# Nanobody substitutions against a pentapeptide repeat protein

The nanobody covers a patch of strands and neighbouring loops on its target, a pentapeptide repeat-containing protein from Enterobacterales. The strands offer mostly nonpolar side chains, while the loops are more polar.

Target sequence: MTLALVGEKIDRNRLTGEKVENSTFFNCDFSGADLIGTEFIGCQFYARESQKGCNFSLAMLKDDIFKSCDLSMADFRNVSALGIEIRHGRAQGADFS

Starting nanobody: QLQLVESGGGLVQPGGSLRLSCEASGFTFSNYHFGWYRQAPGKQRELVAFIFSSGSPFYADSVKGRFTISRDNAKNTVYLQMNSLRPEDTAIYYCATVSAEEFRRPGFEFYWGKGTPVTVSS

A model of the two together, with the target as the first chain:
Amino acid sequence: MTLALVGEKIDRNRLTGEKVENSTFFNCDFSGADLIGTEFIGCQFYARESQKGCNFSLAMLKDDIFKSCDLSMADFRNVSALGIEIRHGRAQGADFS
Amino acid sequence: QLQLVESGGGLVQPGGSLRLSCEASGFTFSNYHFGWYRQAPGKQRELVAFIFSSGSPFYADSVKGRFTISRDNAKNTVYLQMNSLRPEDTAIYYCATVSAEEFRRPGFEFYWGKGTPVTVSS
């Protein structure tokens, strides 16, 4: 699927296990989202003009794939991320604390 | 005290064009980001186009090449030029805005206009 979202809260199960391609998420809130098995391919999670990354805090990211994504400035605090793959992308300023 | 007034909606045949306007009255128009959203009956509201305070535009894939968002800071107005209109573009179109400062805060909310209806039908 291909999405273009700005400043939205992502419903818990909206993207669970989906293949999400060439999508844009400017300053979106994925906090607490169920993203188990979700594949993000060629997605942008950061807009330079906003200077604000997406919030993935408390998200379930088990077996997630982020391929060719811009995860700059994203908040990954307190995520469940066993088996996560992040490949060929950017994560400048992302917080993995 | 921010107010958004949309105009330019109406009935148009497939292949036609419309220009929507969103006139803002507020403290500092040039510091605001603006978006056009639409909601068709029985569907969720979706982003159509977005324009940052810098003037940089962004488009949903469904409208790329057909719609153009622009802003005129001297007139405090944001436009949506809609060309090559299709029946699936039928919706209520809403203008939305947020200051660039607020956009960086967690949990920000857009301020929404009341909407202007667009019907594309033969």
């Amino acid at each position: 699927m291909t999405l273009a979202l700005v400043g939205e809260k992502i419903d818990r199960n909206r993207l669970t296990g989906e293949k999400v391609e060439n999508s844009t998420f400017f300053n979106c809130d994925f906090s607490g989202a169920d993203l188990i098995g979700t594949e993000f391919i060629g997605c942008q999670f950061y807009a330079r003009e906003s200077q604000k990354g997406c919030n993935f805090s408390l998200a379930m990211l088990k077996d997630d794939i982020f391929k060719s994504c811009d995860l700059s400035m994203a908040d990954f605090r307190n995520v469940s991320a066993l088996g996560i793959e992040i490949r060929h992308g950017r994560a400048q300023g992302a917080d993995f604390s | 005290q921010l107010q958004l007034v949309e105009s330019g909606g109406g009935l148009v045949q497939p292949g036609g064009s419309l220009r929507l306007s969103c006139e803002a009255s507020g403290f500092t128009f040039s510091n605001y980001h603006f978006g056009w959203y639409r909601q068709a009956p029985g569907k969720q509201r979706e982003l159509v186009a977005f324009i940052f305070s810098s003037g940089s535009p962004f488009y949903a894939d469904s409208v790329k090449g057909r719609f153009t968002i622009s802003r005129d800071n001297a007139k405090n107005t944001v436009y949506l030029q809609m060309n090559s209109l299709r029946p699936e573009d039928t919706a209520i179109y809403y203008c939305a805005t947020v200051s660039a400062e607020e956009f960086r805060r967690p949990g920000f909310e857009f301020y929404w206009g009341k909407g202007t209806p667009v019907t594309v039908s033969s």

Residues are numbered sequentially along each chain, not by an antibody scheme. All structures and changes in binding here are computed, not measured. Each variant is compared with the parent sequence, the best design up to that point.

## F103H

In the binder's CDR3, F103 lies against target V6, N27 and S50 and makes a backbone hydrogen bond to N27. What does histidine do here?

The variant ranks far lower, and no reliable bound arrangement emerges. The smaller, more polar ring is probably a poor cover for this patch.

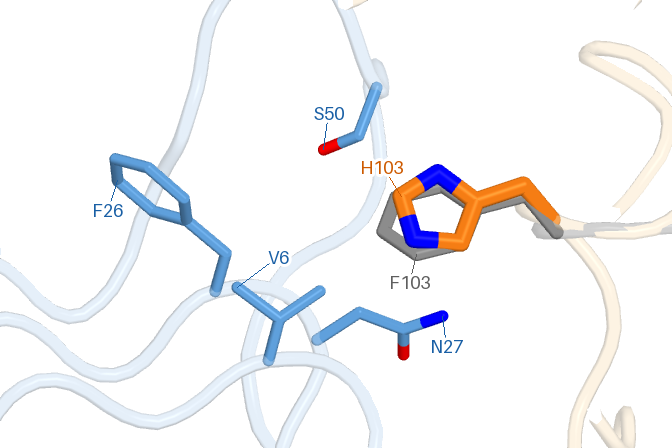
F103H laid onto the parent's pose, with the old side chain gray, the new one orange and target V6, F26, N27 and S50 blue. Each close-up shows one of several predicted models, with close polar atoms joined by dashes; the text goes by what most predictions agree on, which may be fewer bonds.

## R104N

R104 in CDR3 only grazes target S50 and K52. How does asparagine compare?

Predicted affinity increases, and R104N enters the parent sequence. N104 hydrogen-bonds to the backbone of target S50. That bond may help, as may removing a positive charge beside the target's lysine.

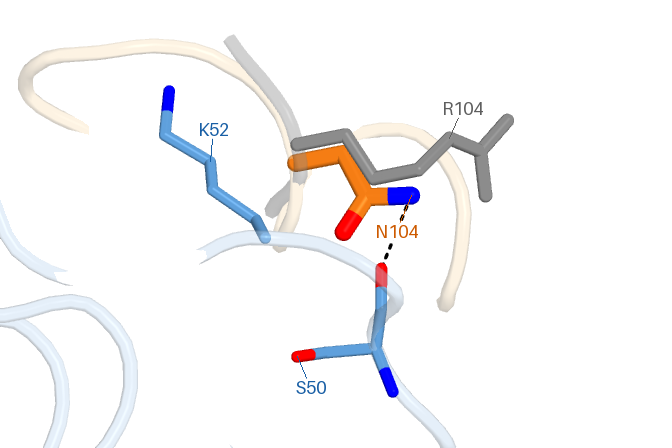
R104N beside target S50 and K52.

## F50P

The binder's F50, in CDR2, rests on target V6. What follows if it becomes proline?

Predicted affinity decreases sharply, and the complex cannot be modelled with confidence. Proline likely both gives up packing on the valine and distorts the binder's backbone.

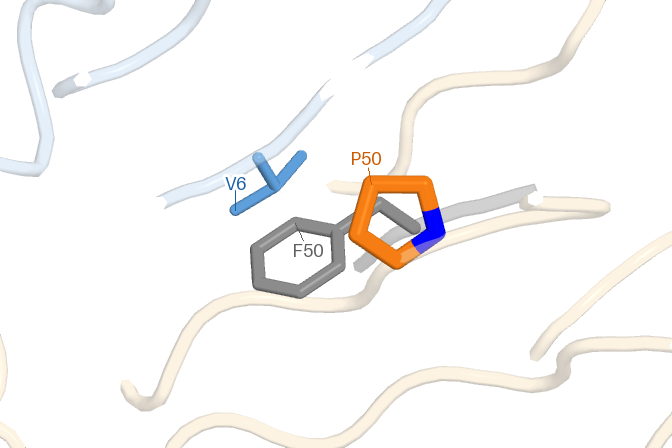
F50P beside target V6.

## F52K

F52 in CDR2 contacts target F26, A47 and E49. How does lysine fare among these neighbours?

It ranks far lower, with no dependable placement on the target. Although lysine could in principle pair with E49, a charge probably suits F26 and A47 much less than a ring does.

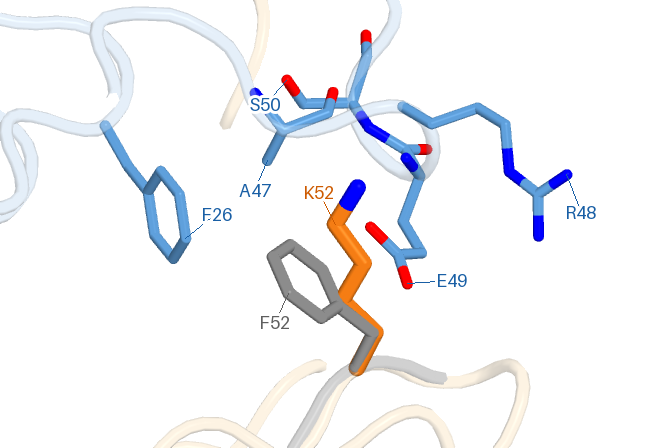
F52K laid onto the parent's pose, with target F26, A47, E49 and S50.

## N104G

Binder N104 hydrogen-bonds to the backbone of target S50. What happens without its side chain?

There is a large decrease in predicted affinity, and the binding mode becomes uncertain. Glycine may leave CDR3 too flexible to hold its shape against the target loop.

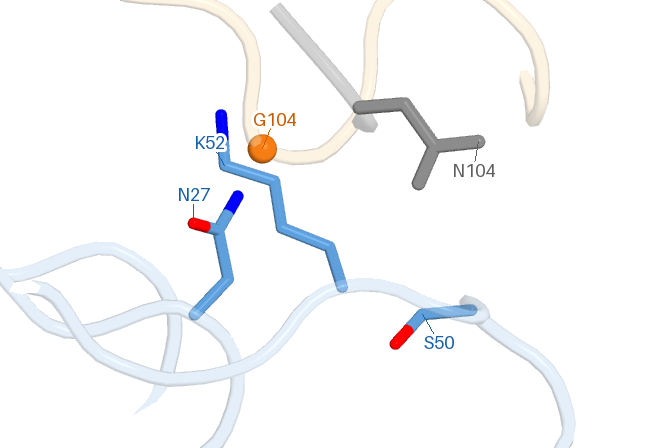
N104G laid onto the parent's pose, with target N27, S50 and K52.

## F58G + E109D + F110L

F58 in CDR2 spans target A4, T24 and F26. In CDR3, E109 has no stable contact and F110 touches target V6. What comes of shrinking all three?

The variant ranks far lower and has no well-defined pose. Removing two rings from the nonpolar strands is a plausible cause, but the substitutions cannot be judged separately here.

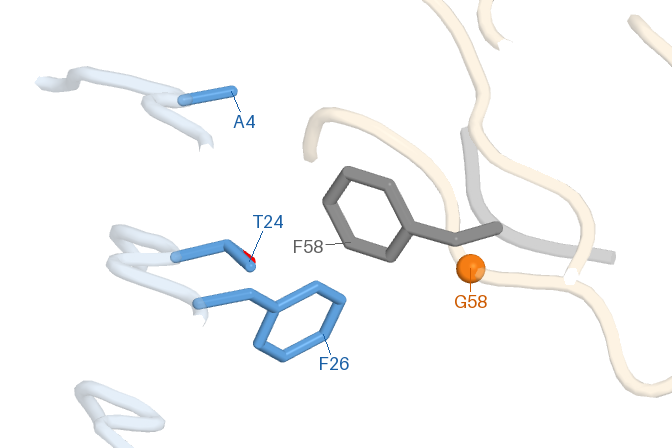
F58G beside target A4, T24 and F26.

## N104V + P106A + F110L

Within CDR3, N104 bonds to the backbone of target S50, P106 brushes K52 and F110 meets V6. Where does this combination rank?

It ranks lower than the parent sequence. V104 lies against target S50 and makes a backbone hydrogen bond to K52, while A106 and L110 hold no lasting contact. Binder F108 now reaches V6, perhaps an incomplete replacement for F110, though any of the substitutions could be responsible.

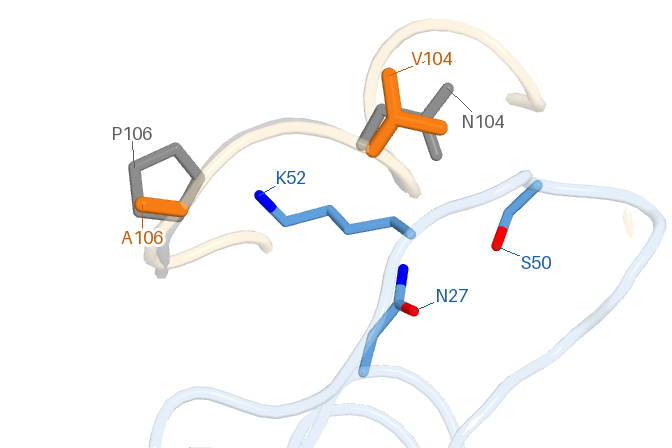
N104V + P106A beside target N27, S50 and K52.

## F52T

The ring of binder F52 sits against target F26, A47 and E49. What is the effect of threonine?

Predicted affinity decreases steeply, and no convincing complex results. Threonine is uncharged, so the loss of the broad ring may be what it has in common with lysine.

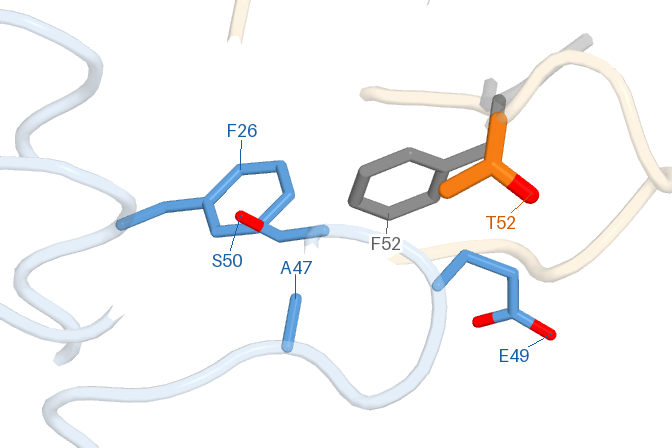
F52T beside target F26, A47, E49 and S50.

## A100E + F103Y + N104L

In CDR3, A100 has no stable contact, F103 covers target V6, N27 and S50, and N104 bonds to the S50 backbone. How do these substitutions fare together?

The variant ranks higher, and all three carry forward. Y103 keeps the backbone hydrogen bond to target N27 and the packing on N27 and S50, while L104 makes a backbone hydrogen bond to K52. E100 makes no steady contact, and binder F52 loses touch with target E49. CDR3 may sit better on the loops, but no single substitution can take the credit.

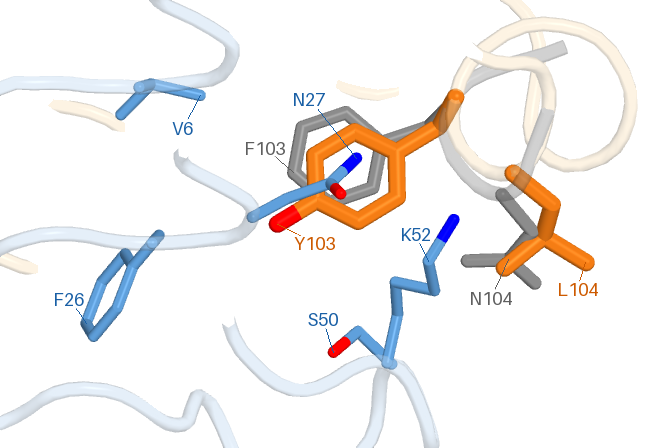
F103Y + N104L beside target V6, F26, N27, S50 and K52.

## F50I

Binder F50 leans on target V6. What changes with isoleucine?

Predicted affinity is about the same, and the parent sequence keeps F50. I50 still meets V6, and binder Y103 gains contact with target K52. A sizeable hydrophobic side chain appears sufficient here, aromatic or not.

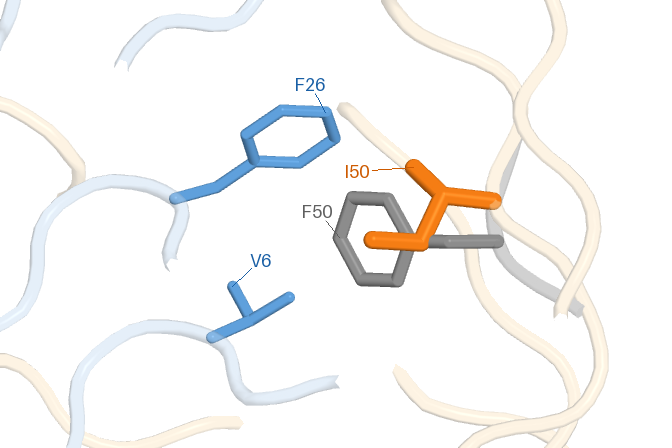
F50I beside target V6 and F26.

## S54Y

S54 in CDR2 hydrogen-bonds to target E49. How does the larger tyrosine compare?

It ranks far lower. Y54 presses against E49 in place of the hydrogen bond, and binder F58 loses target A4 and T24. The bulky ring may shift CDR2 on the strands as well as costing a polar interaction.

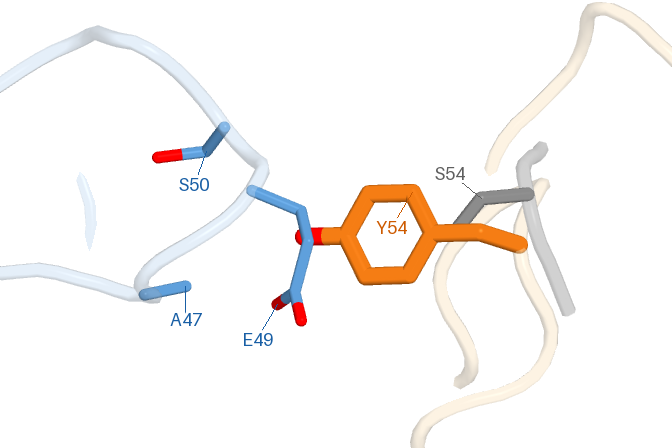
S54Y beside target A47, E49 and S50.

## F58G

Binder F58 covers target A4, T24 and F26. What does glycine do as the only substitution?

The ranking is essentially unchanged, and F58 stays. G58 only skims F26, while binder F52 gains contact with target S50. That may compensate, but the contacts do not fully explain why losing the ring costs so little.

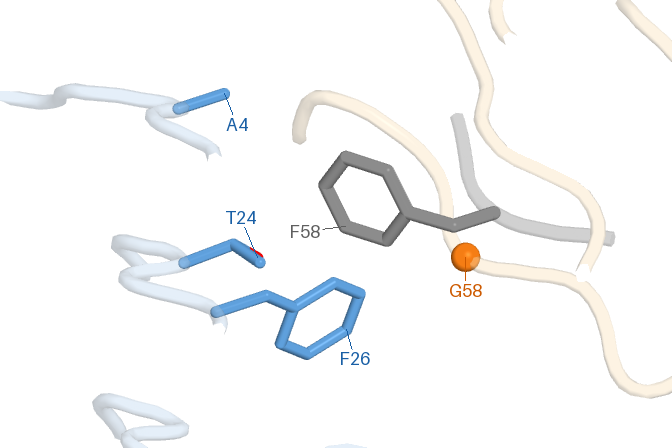
F58G beside target A4, T24 and F26.

## F52L

In this parent sequence, F52 touches target F26 and A47. Where does leucine rank?

It ranks far lower, without a trustworthy pose. Hydrophobicity alone seems insufficient: taken with lysine and threonine, this suggests a need for a flat aromatic surface next to target F26.

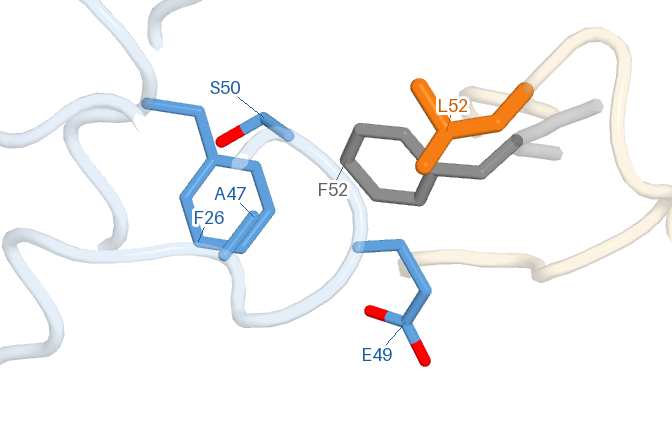
F52L beside target F26, A47, E49 and S50.

## P106I

P106 in CDR3 now has no consistent target contact. What happens when isoleucine replaces it?

Predicted affinity increases, and P106I joins the parent sequence. I106 reaches target D29 and N55, and binder Y103 adds contact with K52. The branched side chain probably extends the interface by lying along these polar loop residues, and releasing proline's constraint may also help.

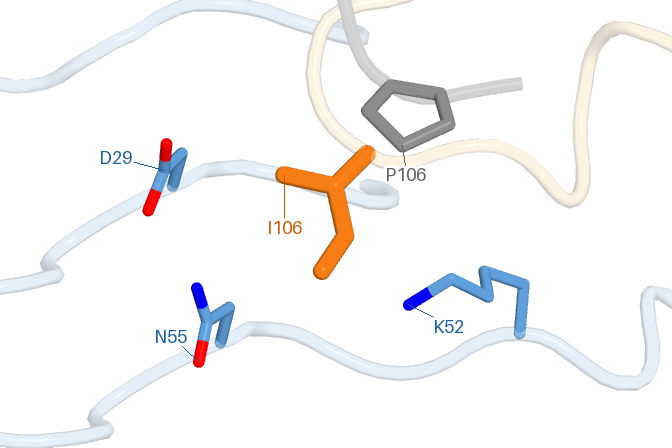
P106I beside target D29, K52 and N55.

## F58M

The binder's F58 rests across target A4, T24 and F26. How does methionine fare?

It ranks about level and is not carried forward. M58 holds T24 and F26 but not A4. Binder D61 gains target T2, while L104 loses target Q51 and F110 loses V6. A flexible nonpolar chain seems an adequate stand-in for the ring.

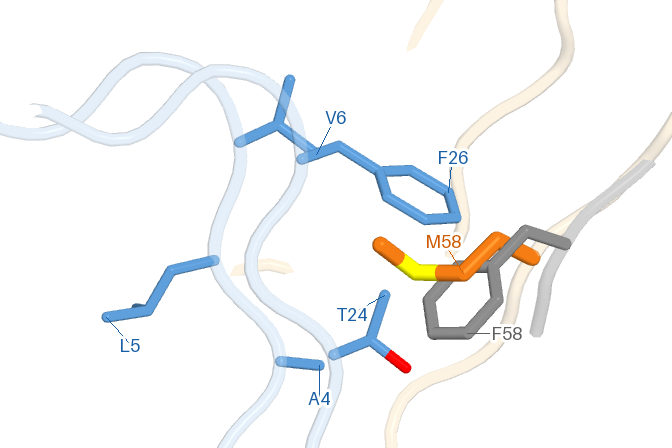
F58M beside target A4, V6, T24 and F26.

## F58D + Y103F + L104G

Binder F58 covers target A4, T24 and F26. Binder Y103 meets N27, S50 and K52, and L104 touches Q51. What results from changing all three?

Predicted affinity decreases greatly, and the binder has no reliable placement. Glycine at 104 was already costly alone, and aspartate puts a charge by mostly nonpolar strands. Either could contribute, and the effect of Y103F cannot be separated.

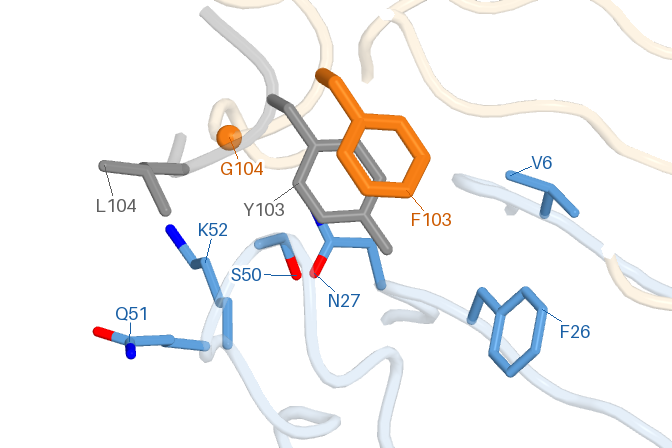
Y103F + L104G beside target N27, S50, Q51 and K52.

## F58G with I106 present

Binder F58 still spans target A4, T24 and F26. How does glycine compare now that the parent sequence carries I106?

This time it ranks lower. G58 scarcely reaches F26, and binder I106 loses target D29, although D61 gains T2. The ring may help hold the orientation that I106 needs, which would make its value depend on the rest of the sequence.

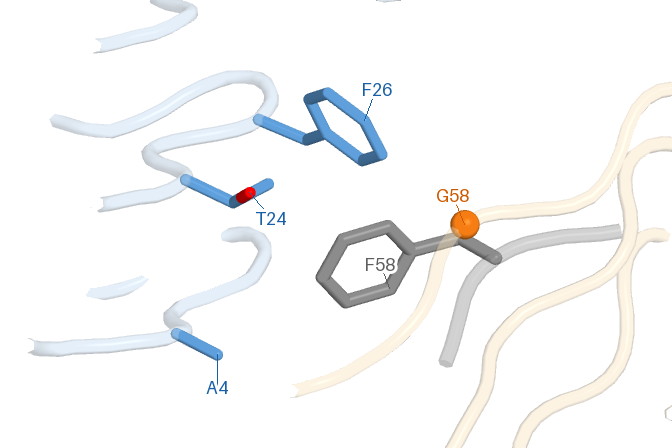
F58G beside target A4, T24 and F26.

## F52W

Binder F52 now lies against target F26, A47 and S50. What does tryptophan do in its place?

The variant ranks higher and becomes the parent sequence. W52 keeps those contacts and adds E49. Binder S56 also packs against E49, and L104 trades its contact with target Q51 for a backbone hydrogen bond to K52. The larger ring probably bridges strand and loop more fully.

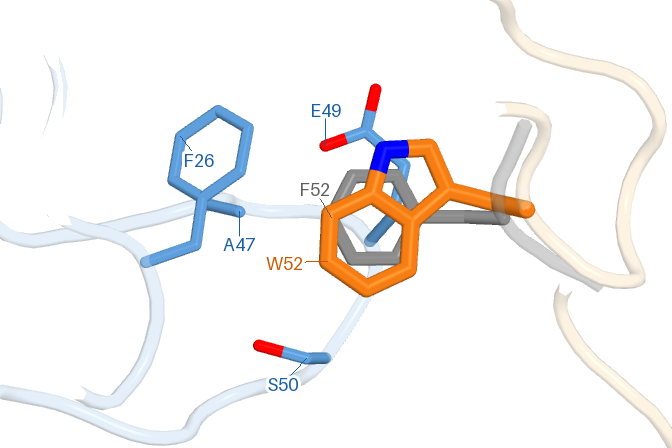
F52W beside target F26, A47, E49 and S50.

## F58L

With W52 in place, binder F58 contacts target A4, T24 and F26. How does leucine compare?

Predicted affinity decreases, so F58 stays. L58 retains T24 and F26, binder D61 gains target T2 and F110 loses V6, all as with methionine. Here, however, binder I106 also loses target D29, as in the lower-ranked F58G variant, which may explain the difference.

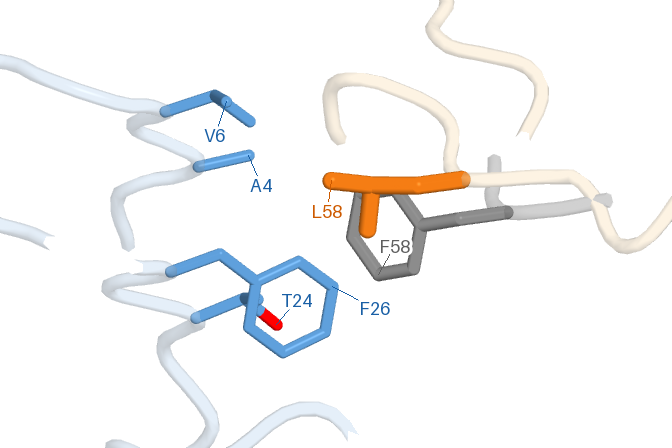
F58L beside target A4, V6, T24 and F26.

## What this target wants from a binder

The best design carries F52W + A100E + F103Y + R104L + P106I. It ranks far higher than the start, and its interface is predicted with confidence.

Final nanobody: QLQLVESGGGLVQPGGSLRLSCEASGFTFSNYHFGWYRQAPGKQRELVAFIWSSGSPFYADSVKGRFTISRDNAKNTVYLQMNSLRPEDTAIYYCATVSEEEYLRIGFEFYWGKGTPVTVSS

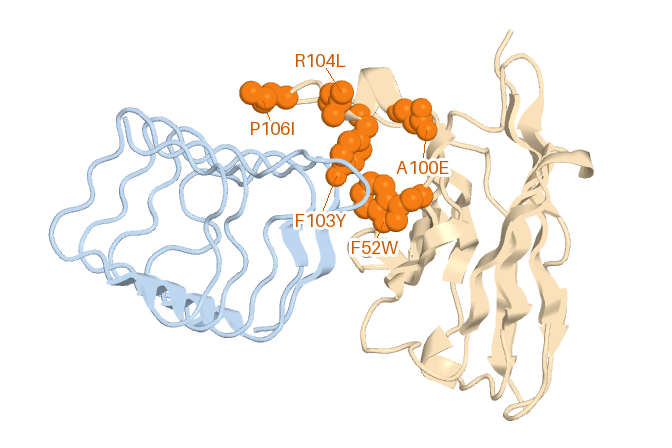
The final complex, with the target pale blue, the binder pale orange and side chains that differ from the start as orange spheres.

The predictions favor hydrophobic cover for the target's strands. Binder position 52 does best with a large aromatic ring, tryptophan, reaching from target F26 to A47, E49 and S50. Position 50 accepts phenylalanine or isoleucine against target V6, which binder F110 also covers. Position 58 is more tolerant, but once I106 is present it prefers phenylalanine or methionine over target T24 and F26.

On the target's loops, the predictions favor tyrosine or phenylalanine at binder position 103, with its backbone hydrogen bond to N27, and isoleucine at 106 against D29 and N55. Position 104 suits asparagine, or leucine in the company of E100 and Y103. Small polar side chains, the binder's S54 and S56, suit the space by target E49.

The substitutions to avoid, by these predictions, are nonaromatic residues at 52, proline at 50, tyrosine at 54, histidine at 103 and glycine at 104.